The target was a DUF6699 domain-containing protein from Strophariaceae.

Target sequence: MTELIINPLLAYSQHDLAPQSLGGPFPCPIVWDMRRPTEYVHYIGSGQPLTFADLAQLATQPLRESLEITCGFFPGDWPIKITRPAGITVTDVLEAICASMLRRISHAEWNALSEREQGRIKKEFDARWQAADDGGECRQNGVLRKDCLLQHTLFGGLSVYPGMQDKLILSVRRAR

Starting minibinder sequence: MIDFKTRSEIWRFIMGPDSDDDKEKLKKLLEQYESTDDLYMKHILAQMIEFVLDFIEEDEKEEN

Modelled complex:
């Protein structure tokens, strides 16, 4: 079976799996705050947005019609599932992550958190709706998955492991 | 002592109500991170270590 290779635009550096705070440069060629729409994705060096040609590239080689993305950071089991019969593209991956971040968290997921963690997430939620032009509606819609990212809002790349060929692991990075 | 076997176990340990001692959480995660040969688990543990470090830093800022 051929190993799955992630498009370099989306790939987490495989040089070092150590926590980011223990060293190493940013492991991904793009910069994206996942709380924002995908048109805000840009190259780390030039600052230029991705081109249509970049976005149309397949996300993996060989192509996959179905992928699942998970992240250790997410409360609960929030798989991001992507299906594209013609082959999943870079755009498909970015849009799926973005759409997942806009979903509400469930009451069960919220109640599984400690009061301290609820407080940390509520702080992010309050900051979001107080800053929004449609703040009343944002407040009424409640806590979103993106509020649960806390300070780690940057896309950090995708990884594949031996034996996990149908699943990708999303890394997130601190926004400082 | 007890190594985590799944991502969900790690998440519950860090984010759940069983403990508020983030330094103890960090110690446990680092012990498994250093001892495991499972690259999937190392990757998950590395991400979780980053979150716990942020929690400790945030708490220290509030104490001052």
């Amino acid at each position: 079976m051929t190993e799955l290779i992630i498009n370099p635009l989306l790939a987490y550096s495989q040089h070092d799996l150590a926590p980011q705070s223990l060293g190493g440069p940013f492991p991904c060629p793009i910069v994206w705050d996942m709380r924002r729409p995908t048109e805000y994705v840009h190259y780390i060096g030039s600052g230029q947005p991705l081109t249509f040609a970049d976005l149309a590239q397949l996300a993996t080689q060989p192509l996959r019609e179905s992928l699942e993305i998970t992240c250790g950071f997410f409360p609960g089991d929030w798989p991001i599932k992507i299906t594209r019969p013609a082959g999943i593209t870079v755009t498909d991956v970015l849009e799926a992550i973005c759409a997942s971040m806009l979903r509400r968290i469930s009451h069960a997921e919220w109640n599984a958190l400690s009061e301290r963690e609820q407080g940390r997430i509520k702080k992010e939620f309050d900051a979001r709706w107080q800053a929004a032009d449609d703040g009343g509606e944002c407040r009424q819609n409640g806590v979103l998955r993106k509020d649960c990212l806390l300070q780690h809002t940057l896309f950090g790349g995708l990884s594949v492991y031996p034996g996990m060929q149908d699943k990708l692991i999303l890394s997130v990075r601190r926004a400082r | 002592m007890i190594d985590f076997k799944t991502r969900s176990e790690i998440w519950r340990f860090i984010m759940g109500p069983d403990s508020d001692d983030d330094k103890e959480k960090l110690k446990k995660l680092l012990e498994q991170y250093e001892s495991t040969d499972d690259l999937y688990m190392k990757h998950i543990l590395a991400q979780m270590i980053e979150f716990v470090l942020d929690f400790i830093e945030e708490d220290e800022k509030e104490e001052n």

All structures and binding effects described here were predicted by computation, and none was measured.

## Trial 1: F51->L

The binder with F51->L, in helix 3, was predicted to bind about as avidly as the parent sequence, here the starting design. Neither could be placed reliably on the target, so there were no contacts to compare. The change was dropped.

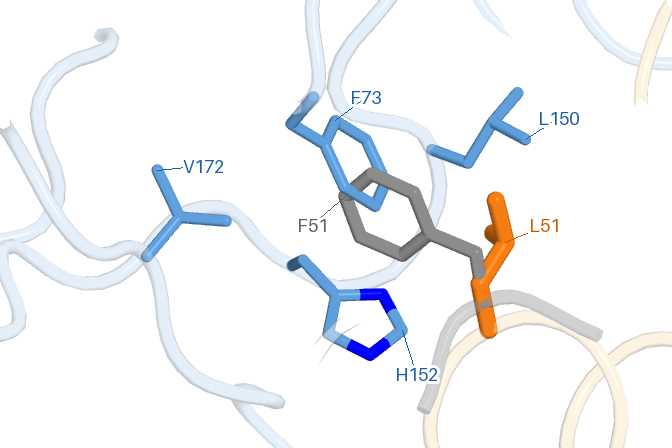
Binder change F51->L, with the old side chain gray, the new one orange, and target F73, L150, H152 and V172 blue. These views use one predicted model apiece and draw its polar contacts as dashes; the discussion ignores those that don't recur across predictions.

## Trial 2: D21->W

D21->W, in a binder loop, was computed to be unfavorable for binding and was discarded. A bulky aromatic replaced a small acid, but the binding mode remained uncertain, leaving the decline unexplained.

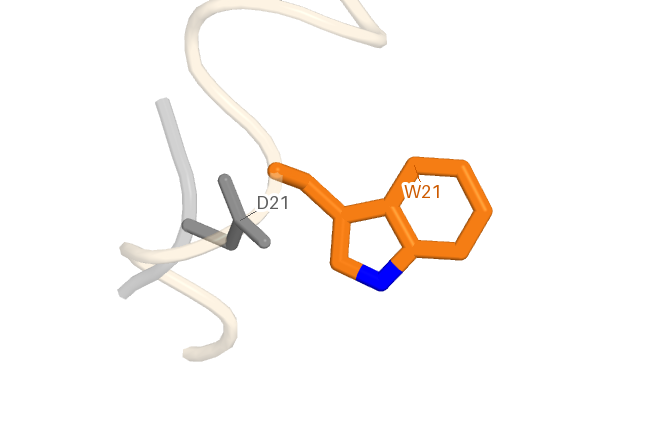
Binder change D21->W, with no target residue near enough to be drawn.

## Trial 3: R7->Q

With R7->Q in helix 1, the modelled binder appeared to bind far more tightly. It now took a defined position, with Q7 resting against target G72. This stretch of the target may accommodate a neutral side chain more readily than a long, charged one. The variant became the parent sequence.

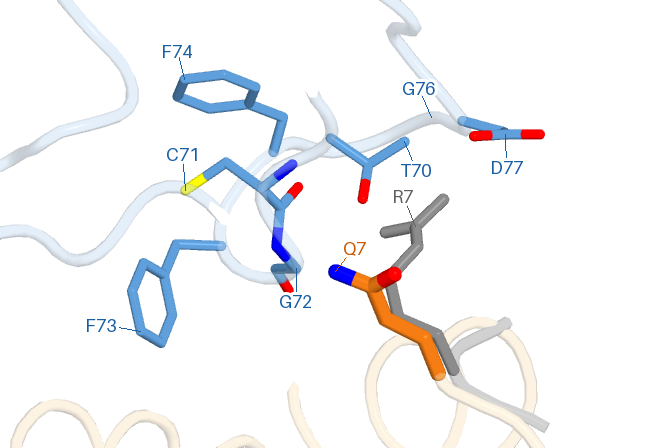
Binder change R7->Q beside target T70, C71, G72, F73 and F74.

## Trial 4: D22->L

The change evaluated was D22->L, in helix 2, and the result was a far looser predicted binder than the parent sequence. D22 had formed salt bridges with target R116 and R120, close to target E117. With leucine, the binder no longer had a dependable placement. A hydrophobic side chain probably suited this highly charged patch poorly, and D22 was retained.

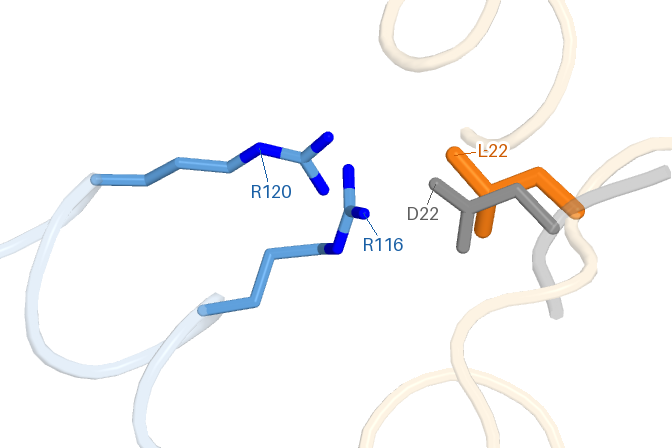
Binder change D22->L with target R116 and R120.

## Trial 5: S8->D, L53->E and D54->A

The binder with S8->D in helix 1 and L53->E and D54->A in helix 3 was expected to bind more avidly than the parent sequence. S8 had lacked a steady partner, whereas D8 lay against target G76 and hydrogen-bonded to its backbone. Position 53 made no lasting contact in either form. A54 only grazed the target, giving up D54's hydrogen bond to target H152 and salt bridge with target R174.

Elsewhere, binder Q7 gained a hydrogen bond to target T70, and binder K25 a salt bridge with target E117. The gains may have outweighed the losses, though no single change could be credited. All three were carried forward.

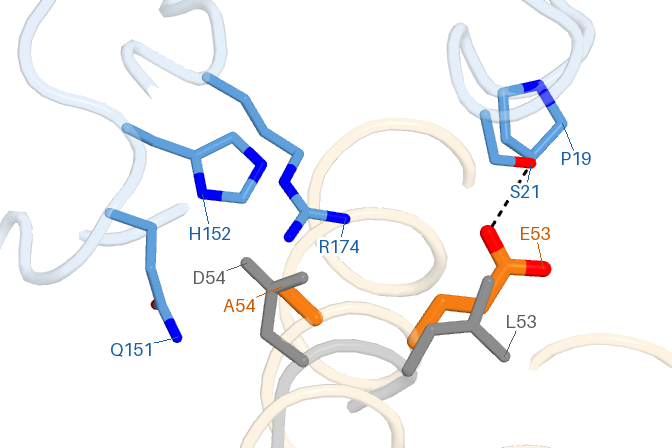
Binder changes D54->A and L53->E with target P19, S21, Q151, H152 and R174.

## Trial 6: W11->R

W11->R, in helix 1, was predicted to be strongly unfavorable for binding and was rejected. W11 had nestled against target F74, P75 and L113 and hydrogen-bonded to the backbone of target F73. Arginine stayed on that loop and formed a salt bridge with target E117, but lost L113 and the hydrogen bond. Binder Q7 and D8 also lost hydrogen bonds. A flexible cation seemed a poor substitute for an aromatic ring on this nonpolar surface.

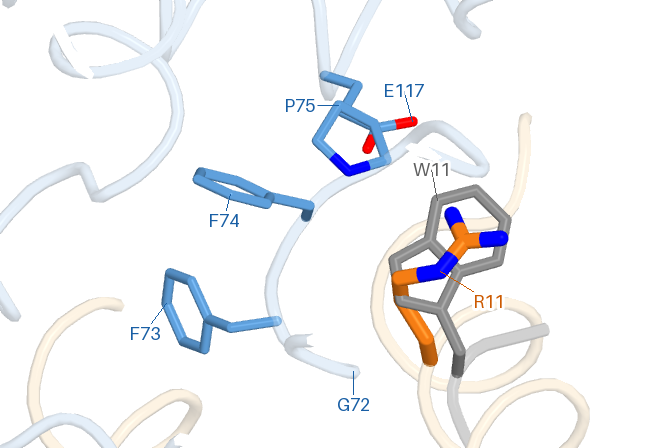
Binder change W11->R near target F73, F74, P75 and E117, with the old binder laid onto the new pose.

## Trial 7: L39->Q

With L39->Q in helix 3, the binder appeared in the model to bind about as tightly as before. Glutamine leaned on target Y161 as leucine had, suggesting that this contact tolerated some polarity. Binder Q7 lost its hydrogen bond to target T70 at no evident cost. The parent sequence kept L39.

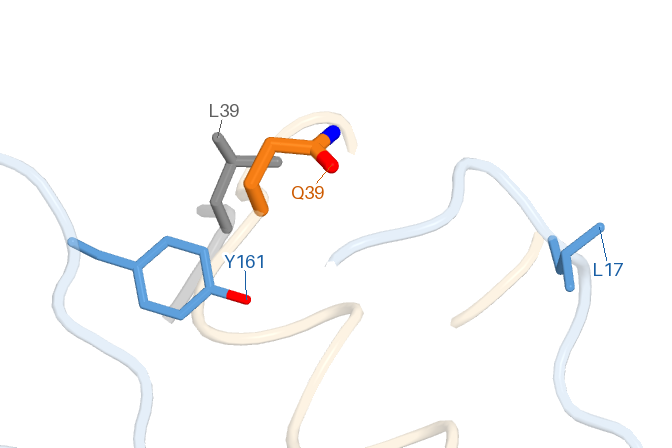
Binder change L39->Q with target L17 and Y161.

## Trial 8: Y33->W, Y40->L and H43->N

Y33->W in helix 2 was evaluated with Y40->L and H43->N in helix 3, giving a far looser predicted binder than the parent sequence. Y33 had hydrogen-bonded to the backbone of target L17 and A18, while W33 merely lay against target A18, P19 and L22. Binder L40 still met target Y161 and I169 but exchanged M164 for P162.

Binder H43 had fitted among target Y12, L17, Y161 and I169, with hydrogen bonds to Y161 and S171, and the smaller asparagine scarcely reached the surface. Lost hydrogen bonds and ring packing plausibly both mattered, but the changes were not separated. None was kept.

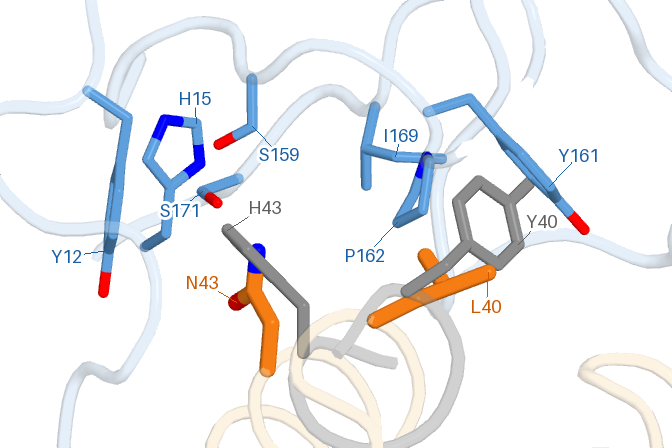
Binder changes H43->N and Y40->L with target Y12, S159, Y161, P162, I169 and S171.

## Trial 9: I14->V

The binder with I14->V, in helix 1, was predicted to bind more avidly than the parent sequence. Both isoleucine and the smaller valine only brushed target E117, so the contacts did not explain the gain. V14 was carried forward.

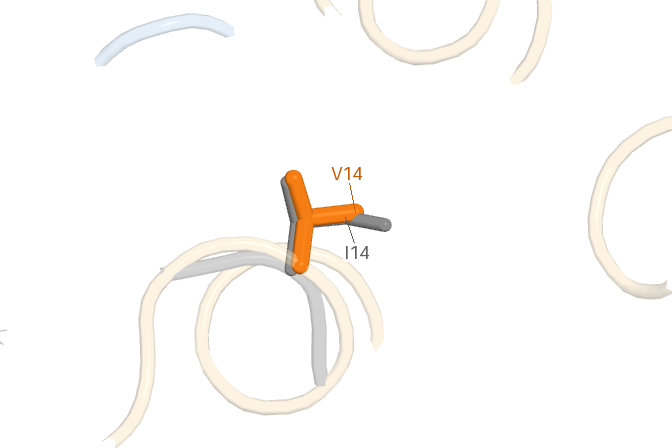
Binder change I14->V, with no target residue close enough to be shown.

## Trial 10: Q7->M and D20->G

Q7->M in helix 1 and D20->G in a loop were together computed to be roughly neutral for binding. Q7 had hydrogen-bonded to target T70 and the backbone of target C71 and F74, whereas methionine simply packed against target T70 and G72. G20 gave up a marginal contact with target R116. An uncharged side chain that fitted at position 7 may have mattered more than those particular hydrogen bonds. The parent sequence was unchanged.

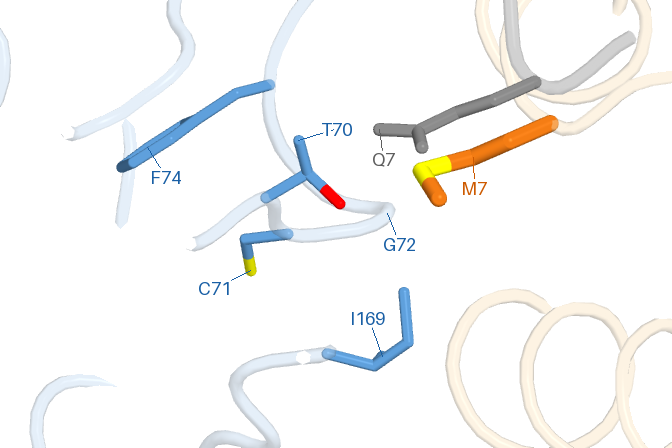
Binder change Q7->M with target T70, C71, G72, F74 and I169.

## Trial 11: Q7->E, L39->I and H43->F

With Q7->E in helix 1 and L39->I and H43->F in helix 3, the modelled binder appeared to bind less tightly. E7 traded the glutamine's contacts for a hydrogen bond to target Y161. I39 lost Y161 and only skimmed target L17. F43 retained target Y12 and L17, but its ring could not supply histidine's hydrogen bonds to target Y161 and S171, and it no longer met target I169. Any of these losses could have contributed, and the set was dropped.

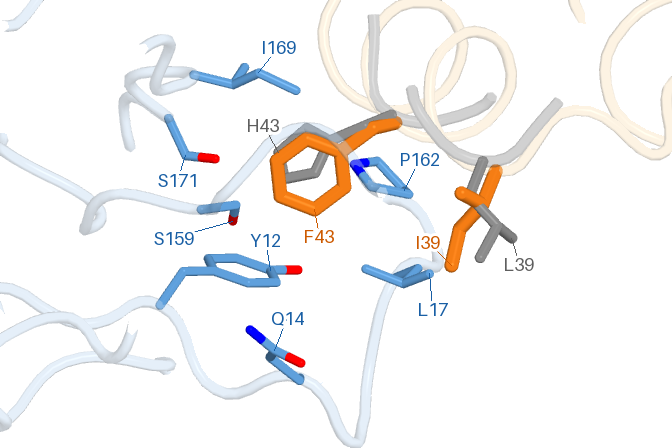
Binder changes H43->F and L39->I with target Y12, L17, I169 and S171.

## Trial 12: Y40->F and F51->L

This trial evaluated Y40->F and F51->L, both in helix 3, and produced a tighter predicted binder than the parent sequence. Without the hydroxyl, F40 kept target Y161, M164 and I169 and added target T70 and K167. L51 held on to target F73 but lost target L150. Binder M48 also reached target G72, and binder E58 swapped a hydrogen bond to target Q151 for a salt bridge with target R120.

Helix 3 may have seated more snugly. F51->L had been neutral alone, but in a design with no settled placement, so the gain could not be assigned to either change. Both entered the parent sequence.

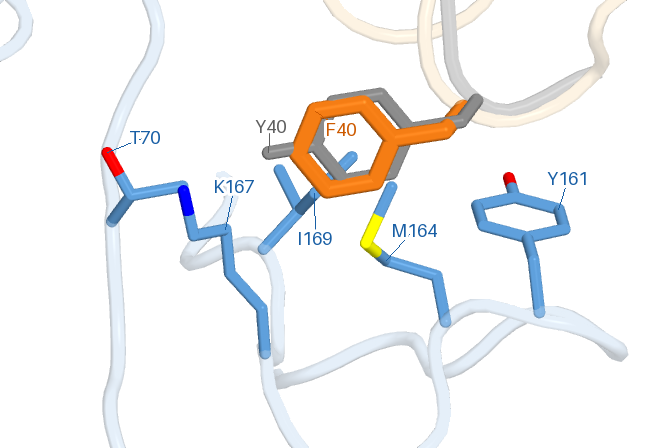
Binder change Y40->F with target T70, Y161, M164, K167 and I169.

## Trial 13: W11->R, D22->H and L30->K

The binder with W11->R in helix 1 and D22->H and L30->K in helix 2 was expected to bind far less avidly than the parent sequence. R11 hydrogen-bonded to the backbone of target F74 instead of F73 and lost target L113, while binder D8 let go of target G76. H22 replaced the salt bridges to target R116 and R120 with a hydrogen bond to target E117. Position 30 had no stable contact before or after. Trial 6 made arginine a likely contributor, and all three changes were discarded.

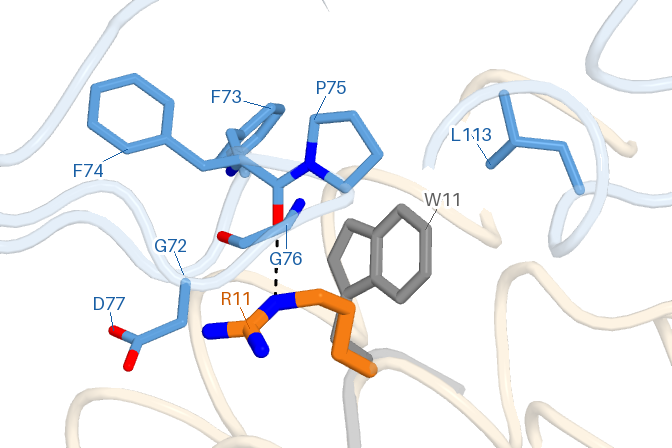
Binder change W11->R with target F73, F74, P75, G76 and L113.

## Trial 14: W11->R

W11->R, now alone on the current parent sequence, was again predicted to be strongly unfavorable for binding. Arginine lay along target G72 to P75 and paired with target E117, but missed target L113. The binder shifted, and its Q7 lost packing against target T70 and the hydrogen bond to target C71. This change alone sufficed for a large decline, and the new salt bridge apparently could not make up for the missing ring. W11 stayed.

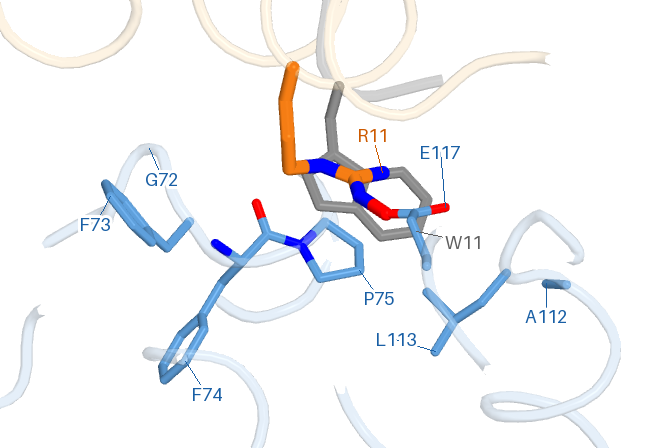
Binder change W11->R with target G72, F73, F74, P75, L113 and E117.

## Trial 15: D8->E, D21->Q and L51->I

With D8->E in helix 1, D21->Q in a loop and L51->I in helix 3, the binder appeared in the prediction to bind far less tightly. E8 lost the aspartate's hold on target G76, Q21 lost a faint contact with target R116, and I51 still touched target F73. The binder moved, and its Q7 lost hydrogen bonds to target T70 and C71. The longer acid or the beta-branched isoleucine might have disturbed the fit, but neither was tested alone. The changes were rejected.

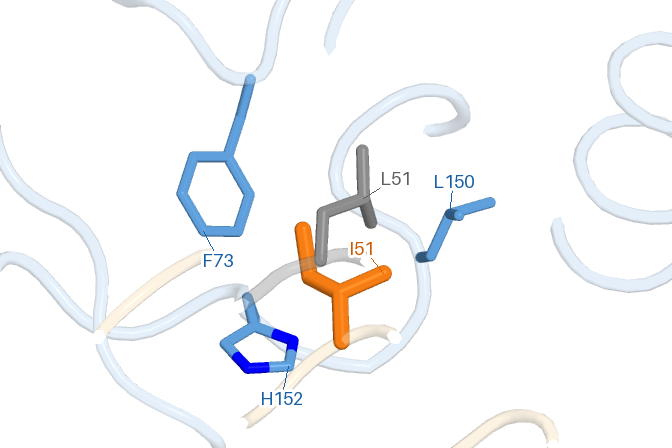
Binder change L51->I with target F73, L150 and H152.

## Trial 16: W11->Y and D22->S

W11->Y in helix 1 and D22->S in helix 2 were evaluated together, and the binder was predicted to be about as tight as the parent sequence. Y11 lacked tryptophan's hydrogen bond but covered target F73, F74, P75 and L113, suggesting that aromatic packing was the main requirement there. S22 lost the salt bridges to target R116 and R120, so these seemed dispensable in this pairing. A small polar residue may have been acceptable where leucine had not been. Neither change was adopted.

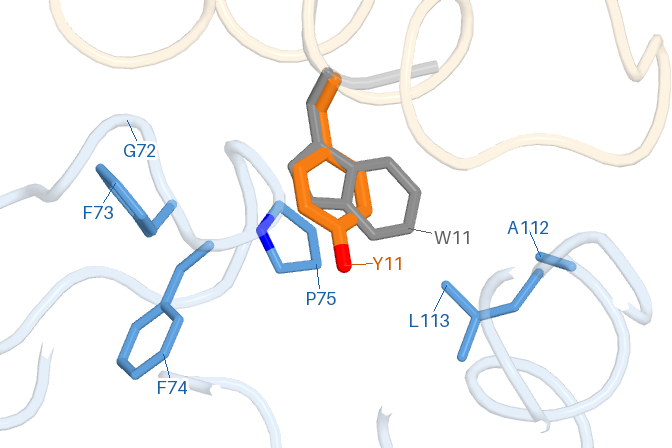
Binder change W11->Y with target F73, F74, P75 and L113.

## Best design and what the predictions favored

The best design came from trial 12 and was predicted to bind far better than the start, with a confidently modelled interface. It carried R7->Q, S8->D, I14->V, Y40->F, F51->L, L53->E and D54->A.

Final sequence: MIDFKTQDEIWRFVMGPDSDDDKEKLKKLLEQYESTDDLFMKHILAQMIELVEAFIEEDEKEEN

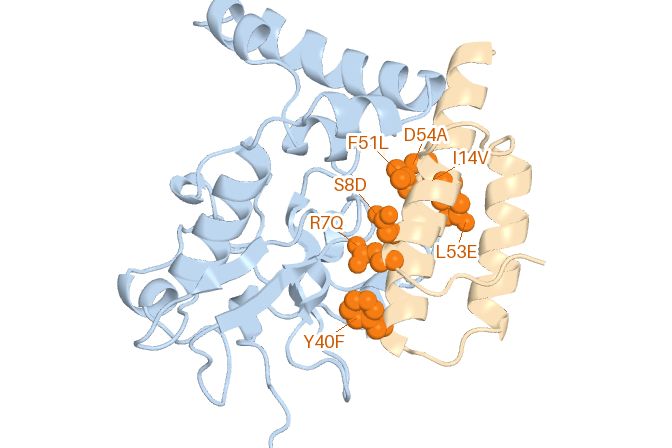
The whole final complex, with the target pale blue, the binder pale orange and side chains that differ from the start as orange spheres.

On binder helix 1, the predictions favored an uncharged residue at position 7, glutamine or methionine, beside target T70, and an aromatic at 11, tryptophan or tyrosine, against target F74, P75 and L113. Aspartate at 8 reached the backbone of target G76, though it was never tested alone. Valine was preferred to isoleucine at 14 for no visible reason.

On helix 3, the favored design placed phenylalanine at 40 against target Y161, M164 and I169, and histidine at 43, where it combined ring packing with hydrogen bonds to target Y161 and S171. Nonpolar binder residues I44, M48 and L51 covered target G72 and F73, and binder Q47 hydrogen-bonded to the nearby target backbone. Around this core, binder acids at 22, 57, 58, 59 and 62 met the positive charges of target R116, R120, K123 and R174, although of these acids only D22 was varied.

The predictions argued most clearly against arginine at binder position 7 or 11 and leucine at 22. Tryptophan at 21 was disfavored in the starting design. Replacing H43, lengthening D8, or using leucine at 40 or isoleucine at 51 also looked risky, but that evidence came only from combined changes.